Engineer: The target is a PncC family amidohydrolase from Chitinophaga.

Target sequence: MIDHVNYIHDHCLANGLTVAVAESVTAGQLQLNFSRATNASQFFQGGITAYNTGQKVKHLQVEPIHALECNAVSQQVAIQMALGVCALFNSTVGIAATGYATPAPELGIYTLYAYYAITCKGLVLAAGKIVPIAKDPEEVMQEYAQKIIDACCRHFKERENMEAAEQIN

Starting minibinder: HESQDEEQSLRIFNRAMELLEAYDFEGFERFVAEVEERGELSSEHLKAIFRVTLQIVPNDPELAELLRRQIRR

The predicted pose of the binder on its target:
């Protein structure tokens, strides 16, 4: 929600961080949500929707051999997309998603899922697989975006708590 | 071979794209021959790179035919 992207805004400003997003399946939902943050231009560098394997390779430097074999849907591709979007936008935080919002029976895909990755300064901060509850494709895309933003908030909050504990010691 | 090919794949894609975007077809064919001669990628992985490239040149029939010819080799 807006509260989550506003928390991410505050965390980024406090730590000198900026965000860029690389989308495929979420089709602009991550970009839309981050643009809604109060004063989004202070931390949000922008994003890209790269909607086929070739565009992911060209613009995000995703490795083409693995990407072609998995139809650009894997944890590795999500991580590469997150790293690539940081390079593209000169951001410190990259957030990426790749997956399915509709079945692809010709590829043997009957259940929906997406991989996401969040990188910070070249390191994987968070990564995982989301299996949506929604069935309608547009709702699936929105669910992916919301869950990824929630994951970002959780991991930033965990880092703040660990840093506070270290200062007490 | 596969892990070595993955290390080289982006470099080869990027160089091939530079030559194709410049319409340097002679340079592109020479570069592909060099990659093959040096064994930098397997034939199947080189074809995979050309299939990926075809996804981003769909409105250029001269580039597309060049890539399809390389895939058929």
């Amino acid at each position: 929600m807006i509260d989550h992207v506003n928390y991410i805004h505050d965390h980024c400003l406090a730590n000198g961080l900026t965000v860029a997003v690389a989308e495929s399946v979420t089709a602009g939902q991550l970009q839309l949500n981050f643009s809604r943050a109060t004063n989004a231009s202070q931390f949000f560098q922008g994003g890209i929707t790269a909607y086929n394997t070739g565009q992911k390779v060209k613009h995000l430097q995703v490795e083409p051999i693995h990407a072609l074999e998995c139809n650009a849907v894997s944890q590795q591709v999500a991580i590469q997309m997150a790293l690539g979007v940081c390079a593209l936008f000169n951001s410190t935080v990259g957030i990426a998603a790749t997956g399915y919002a509709t079945p692809a029976p010709e590829l043997g895909i009957y259940t929906l899922y997406a991989y996401y990755a969040i990188t910070c300064k070249g390191l994987v901060l968070a990564a995982g697989k989301i299996v949506p509850i929604a069935k309608d494709p547009e709702e699936v895309m929105q669910e992916y975006a919301q869950k990824i933003i929630d994951a970002c908030c959780r991991h930033f909050k965990e880092r703040e708590n660990m840093e506070a504990a270290e200062q007490i010691n | 071979h596969e892990s070595q090919d993955e290390e080289q794949s982006l470099r080869i894609f990027n160089r091939a794209m530079e030559l194709l975007e410049a319409y340097d077809f002679e340079g592109f064919e020479r570069f592909v021959a060099e990659v093959e001669e040096r064994g930098e990628l397997s034939s199947e992985h080189l074809k995979a790179i050309f299939r990926v490239t075809l996804q981003i040149v769909p409105n250029d029939p001269e580039l597309a035919e060049l890539l399809r010819r390389q895939i058929r080799r």

Analyst: All structures and outcomes here are computed predictions, and real binding may differ.

Engineer: Suppose Ser9 to Glu, Ala48 to Val and Ile56 to Val go into the binder. What happens to binding?

Analyst: Probably little change. In the binder's first helix, Glu9 trades serine's hydrogen bond to target Glu63 for an encounter between like charges. In the third helix, Val48 gains packing against target Ile65 and Leu68, while Val56 loses target Lys58. Gains and losses may cancel, and the starting design remains the reference.

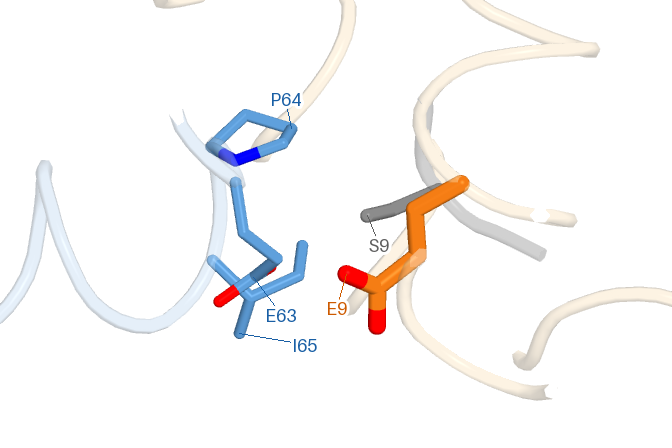
Ser9 to Glu beside target Glu63, Pro64 and Ile65, with the old side chain gray, the new one orange and target residues blue. Throughout, dashed lines are the polar contacts of just the one model drawn; the text follows the consensus of the predictions, so the two can differ.

Engineer: Would I regret ordering Leu10 to Val, Phe13 to Glu and Ile56 to Tyr?

Analyst: Probably; predicted binding is much worse, with no reliable placement on the target. In the reference, Leu10 covers target residues Gln61 through Pro64, and Phe13 rests on target Val57 and Lys58. Shrinking one and charging the other plausibly spoils this hydrophobic patch, though the bulky Tyr56 could also contribute.

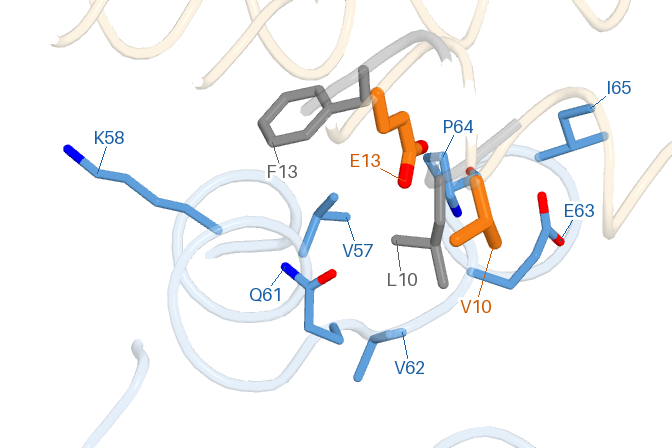
Leu10 to Val and Phe13 to Glu, overlaid on the reference pose near target Val57, Lys58 and Pro64.

Engineer: Do His1 to Arg, Leu41 to Ile and Ile56 to Val hurt binding?

Analyst: No, they are predicted to help, and this mutant becomes the reference. The contacts don't really explain why. Arg1 has no stable partner, Ile41 in a binder loop only grazes target Ile65, and Val56 keeps isoleucine's contacts with target Gly54, Gln55 and Lys58.

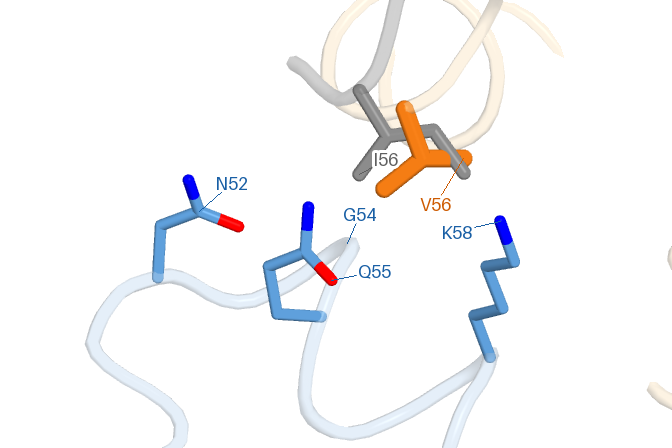
Ile56 to Val beside target Gly54, Gln55 and Lys58.

Engineer: With Glu6 to Tyr, Phe13 to Asn and His45 to Tyr, would this be a poorer binder?

Analyst: Yes, a much poorer one in the prediction. Tyr6 removes a negative charge near target Glu63 and hydrogen bonds to the target's Gln61 backbone, while Tyr45 keeps histidine's contact with target Ile65 and bonds to Glu63. But Asn13 scarcely reaches target Val57, so the lost phenyl ring may outweigh both new bonds.

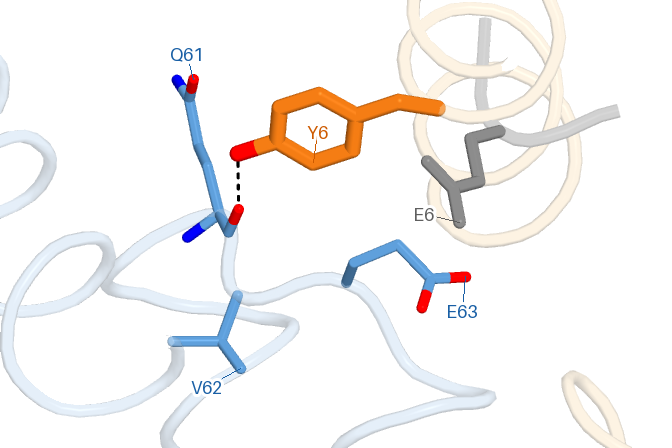
Glu6 to Tyr near target Gln61, Val62 and Glu63, with the old binder overlaid on the new pose.

Engineer: Is binding better after Ser9 to Val, Ile49 to Trp and Gln55 to Tyr, or not?

Analyst: Not better; it is predicted to be far worse, and the binder shifts position. Val9 loses serine's contacts with target Glu63, Pro64 and Ile65, and Trp49 only brushes Pro64 despite its size. Tyr55 lies against target Asn52 and Gly54 but lacks glutamine's hydrogen bond to the Gly54 backbone. The shift makes blame hard to assign.

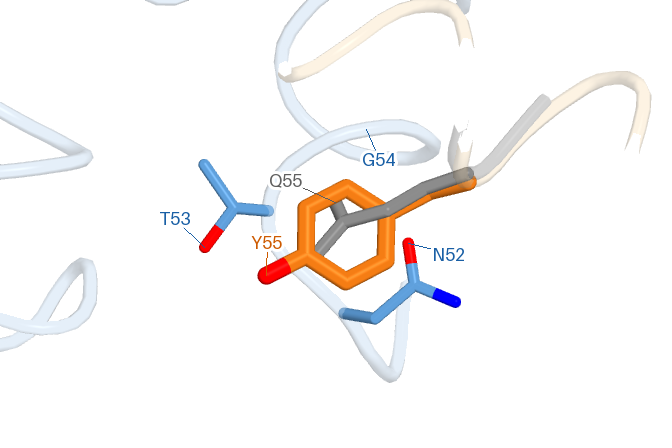
Binder Gln55 to Tyr beside target Asn52, Thr53 and Gly54.

Engineer: Suppose I introduce Glu2 to Thr, Ala48 to Gly and Val52 to Lys. What happens?

Analyst: Binding would probably weaken sharply. Val52 nestles among target Val57, Pro64 and Leu68, and Lys52 keeps only Leu68 of those, adding target Thr53. A charge likely suits that greasy spot poorly, and Gly48 may loosen the binder's helix. Thr2 removes a like charge near target Glu69, apparently without making up the loss.

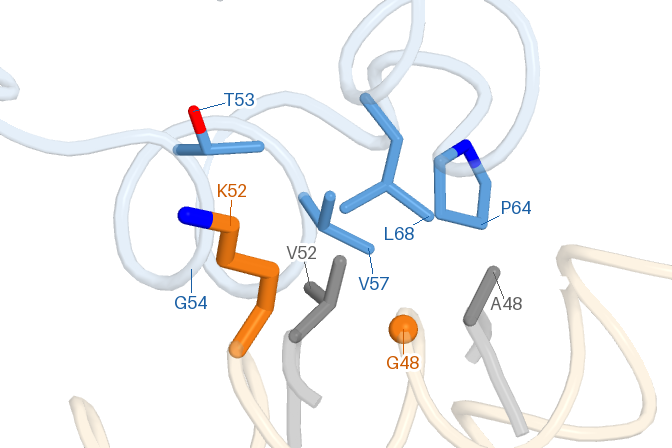
Val52 to Lys and Ala48 to Gly near target Thr53, Val57, Pro64 and Leu68.

Engineer: Would I regret Glu6 to Leu, Phe13 to Trp and Val52 to Glu?

Analyst: Probably; modelled binding falls a long way. Glu52 bonds to the target's Gly54 backbone but, like lysine, gives up Val57 and Pro64, suggesting that neither charge suits this site. Trp13 exchanges target Lys58 for Gly54, and Leu6 keeps target Glu63 but loses Ile65.

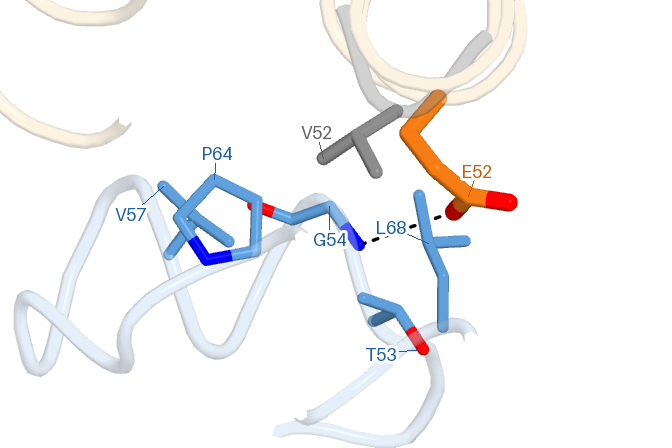
Val52 to Glu among target Thr53, Gly54, Val57, Pro64 and Leu68.

Engineer: Do Glu6 to Gln, Ser9 to Ala and Met17 to Leu hurt binding?

Analyst: No, the prediction is that they help, making this the new reference. Gln6 removes the like charge beside target Glu63 and hydrogen bonds to target Gln80. Ala9 gives up serine's hydrogen bond but stays against target Pro64 and Ile65. Leu17 reaches target Lys58, where methionine had no lasting contact, and binder Arg1 now forms a salt bridge with Glu63. Better charge matching and added packing may both contribute.

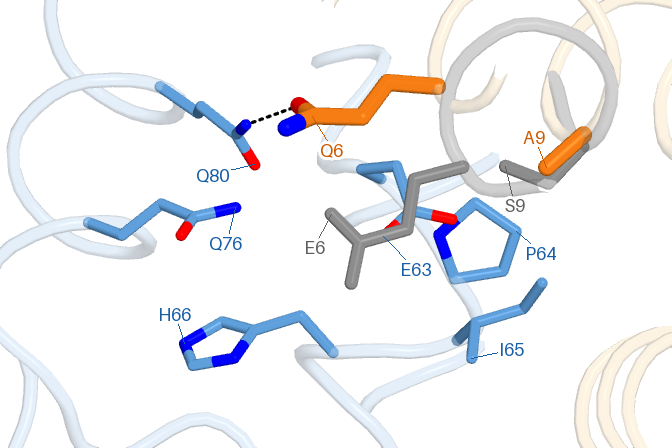
Glu6 to Gln and Ser9 to Ala near target Glu63, Pro64, Ile65 and Gln80.

Engineer: With Ala9 to Ile, Leu10 to Asn and Phe13 to Met, would this be a poorer binder?

Analyst: Yes, it is expected to be much poorer. Asn10 replaces leucine's packing with hydrogen bonds to the target backbone at Gln61 and Val62, which may not repay the cost of shedding water. Met13 trades target Lys58 for Pro64. The larger Ile9 adds contact with target Glu63, while binder Arg1 loses its salt bridge there.

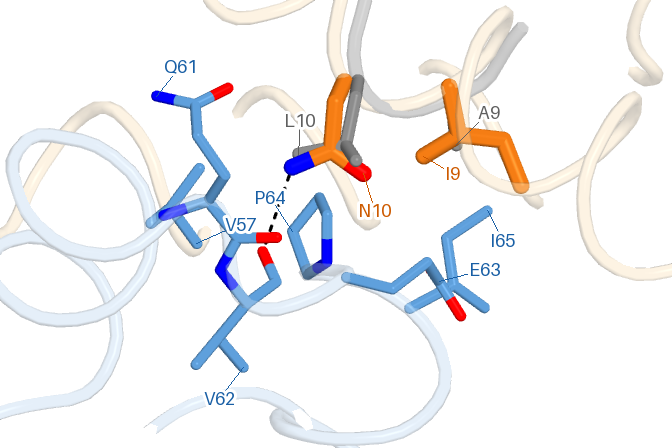
Leu10 to Asn and Ala9 to Ile along target Gln61 through Ile65.

Engineer: Is binding better after Ala16 to Leu, His45 to Gln and Ile49 to Val, or not?

Analyst: No, it is predicted to be worse. Position 16 makes no stable target contact either way, and Gln45 meets target Ile65 as histidine does. The shorter Val49 loses Ile65, which may matter, as may the lost bonds from binder Arg1 and Gln6 to target Glu63 and Gln80.

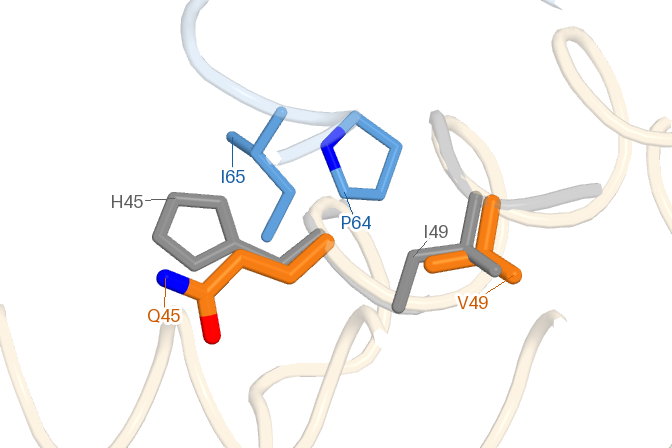
His45 to Gln and Ile49 to Val beside target Pro64 and Ile65.

Engineer: Suppose Ala9 to Ser, Leu10 to Arg and Ile49 to Leu are introduced. What happens?

Analyst: Binding would likely drop steeply. Arg10 bonds to the target's Gln61 backbone but leaves Pro64 and forms no salt bridge with nearby Glu63. Ser9 loses target Ile65, although Leu49 touches both Pro64 and Ile65. Again, a polar side chain seems a poor replacement for Leu10.

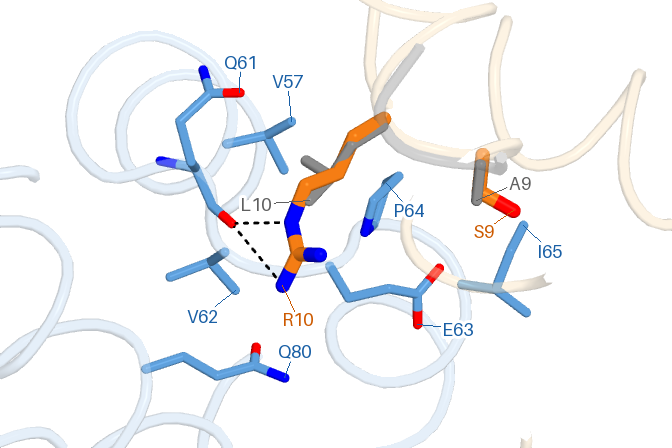
Leu10 to Arg and Ala9 to Ser near target Gln61, Glu63, Pro64 and Ile65.

Engineer: Are Leu17 to Met, Glu21 to Asp and Val56 to Gln something I'd regret ordering?

Analyst: Probably; computed binding is far worse. Met17 loses leucine's contact with target Lys58, and Asp21 loses glutamate's salt bridge to it, presumably because it is too short. Gln56 touches that lysine and hydrogen bonds to target Gln55 and the Gly54 backbone, yet this doesn't rescue the mutant.

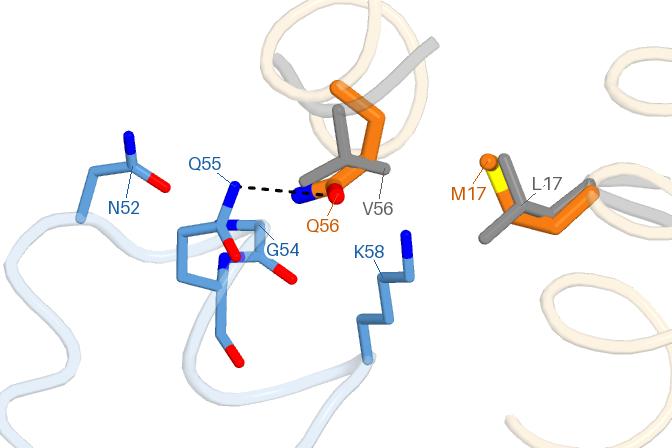
Val56 to Gln and Leu17 to Met near target Gly54, Gln55 and Lys58.

Engineer: Do Leu10 to Glu, Ala48 to Ile and Val52 to Thr hurt binding?

Analyst: Yes, badly, according to the prediction. Glu10 keeps only a faint contact with target Gln61 in place of leucine's broad packing. Thr52 resembles valine in shape but is more polar and loses target Leu68. Ile48 does pack against target Ile65 and Leu68, but both hydrophobic anchors appear compromised.

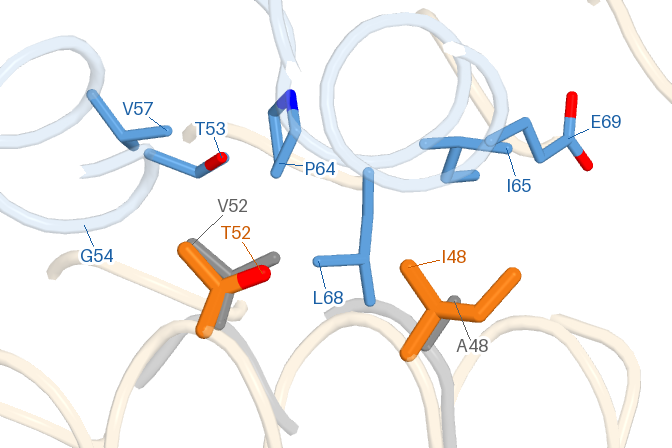
Val52 to Thr and Ala48 to Ile near target Val57, Pro64, Ile65 and Leu68.

Engineer: Suppose Glu21 to Phe, Ala48 to Asn and Val52 to Asp are present. Is it a poorer binder?

Analyst: Yes, far poorer in the model, with no dependable pose to inspect. Phe21 cannot form the salt bridge to target Lys58, and Asp52 would put a charge among target Val57, Pro64 and Leu68, with polar Asn48 close by. Any of these could contribute.

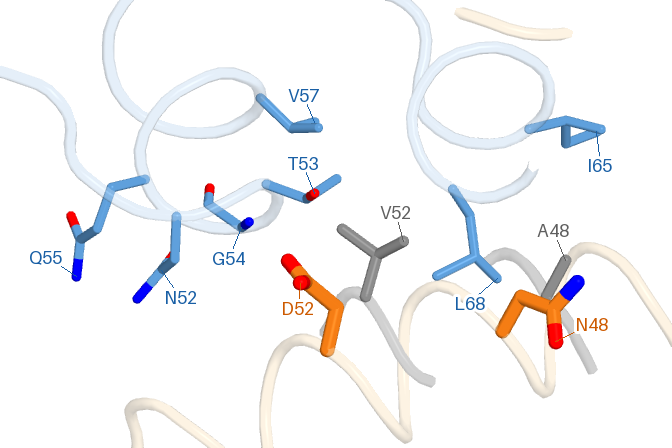
Val52 to Asp and Ala48 to Asn, overlaid on the reference pose near target Val57, Ile65 and Leu68.

Engineer: Is binding better after Phe13 to Met, Glu21 to Lys and Val52 to Gln, or not?

Analyst: No, predicted binding is much worse, and the binder's placement is uncertain. Lys21 would face target Lys58 with a like charge instead of an opposite one. Met13 and Gln52 also remove the ring and the compact nonpolar group that both rest on target Val57.

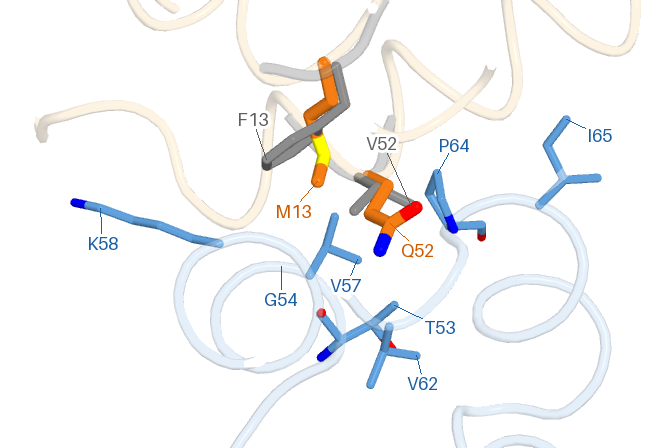
Val52 to Gln and Phe13 to Met, overlaid on the reference pose near target Val57, Lys58 and Pro64.

Engineer: What would Arg1 to Asn, Ala9 to Met and Asn14 to Tyr do to binding?

Analyst: It would probably weaken. Asn1 loses arginine's salt bridge to target Glu63 and its contact with Ile65. Tyr14 swaps a hydrogen bond to target Gln61 for bonds to the Val57 and Lys58 backbone. Met9 adds contact with Glu63 while binder Leu10 loses both Glu63 and Pro64, so crowding is one possibility.

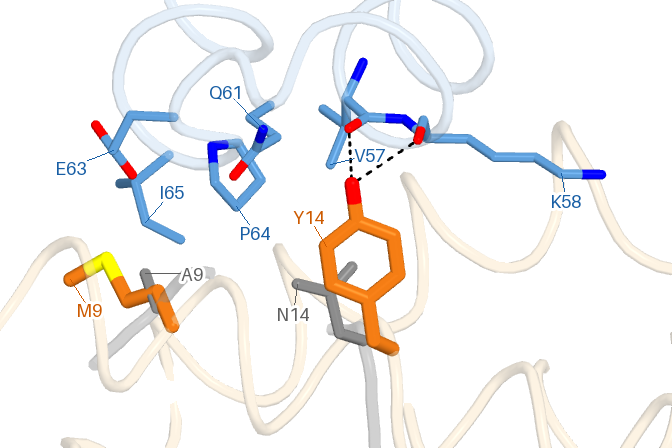
Ala9 to Met and Asn14 to Tyr near target Val57, Lys58, Gln61 and Glu63.

Engineer: Would I regret Arg1 to Glu, Phe13 to Leu and Val52 to Arg?

Analyst: Probably; binding is expected to be far worse, and no convincing pose emerges. Glu1 reverses the charge that pairs with target Glu63, Leu13 offers target Val57 and Lys58 less surface, and Arg52 brings bulk and charge to valine's hydrophobic site.

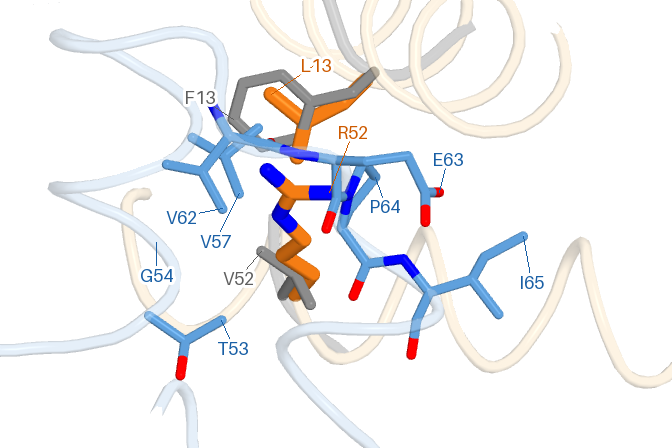
Val52 to Arg and Phe13 to Leu, overlaid on the reference pose near target Thr53, Val57 and Pro64.

Engineer: Which design comes out best overall?

Analyst: The current reference, which carries His1 to Arg, Glu6 to Gln, Ser9 to Ala, Met17 to Leu, Leu41 to Ile and Ile56 to Val. It is predicted to bind better than the starting design, with a confidently modelled interface.

Final sequence: RESQDQEQALRIFNRALELLEAYDFEGFERFVAEVEERGEISSEHLKAIFRVTLQVVPNDPELAELLRRQIRR

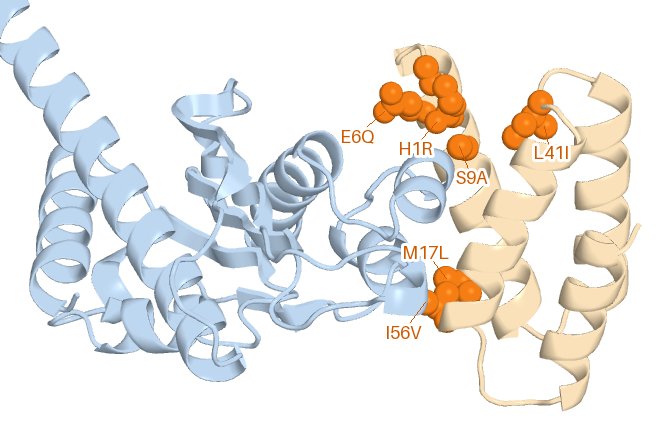
The final complex, with the target pale blue, the binder pale orange and side chains that differ from the start as orange spheres.

Engineer: What does this target want from a binder?

Analyst: The predictions favor a hydrophobic center, with binder Leu10 on target Pro64, Phe13 on target Val57 and Lys58, and Val52 among target Thr53, Val57, Pro64 and Leu68. Every mutant altering one of these fares far worse, though always alongside other substitutions. Binder Ala9, His45, Ile49 and Val56 supply the surrounding packing.

At the rim, they favor Arg1 and a neutral Gln6 near target Glu63, and Leu17 with the long, acidic Glu21 at target Lys58. Binder Asn14 hydrogen bonds to target Gln61, and binder Gln55 to the target's Thr53 and Gly54 backbone. They argue against polar or charged side chains at binder positions 10 and 52, replacing Phe13, breaking the salt bridge to Lys58, and trading central packing for extra hydrogen bonds.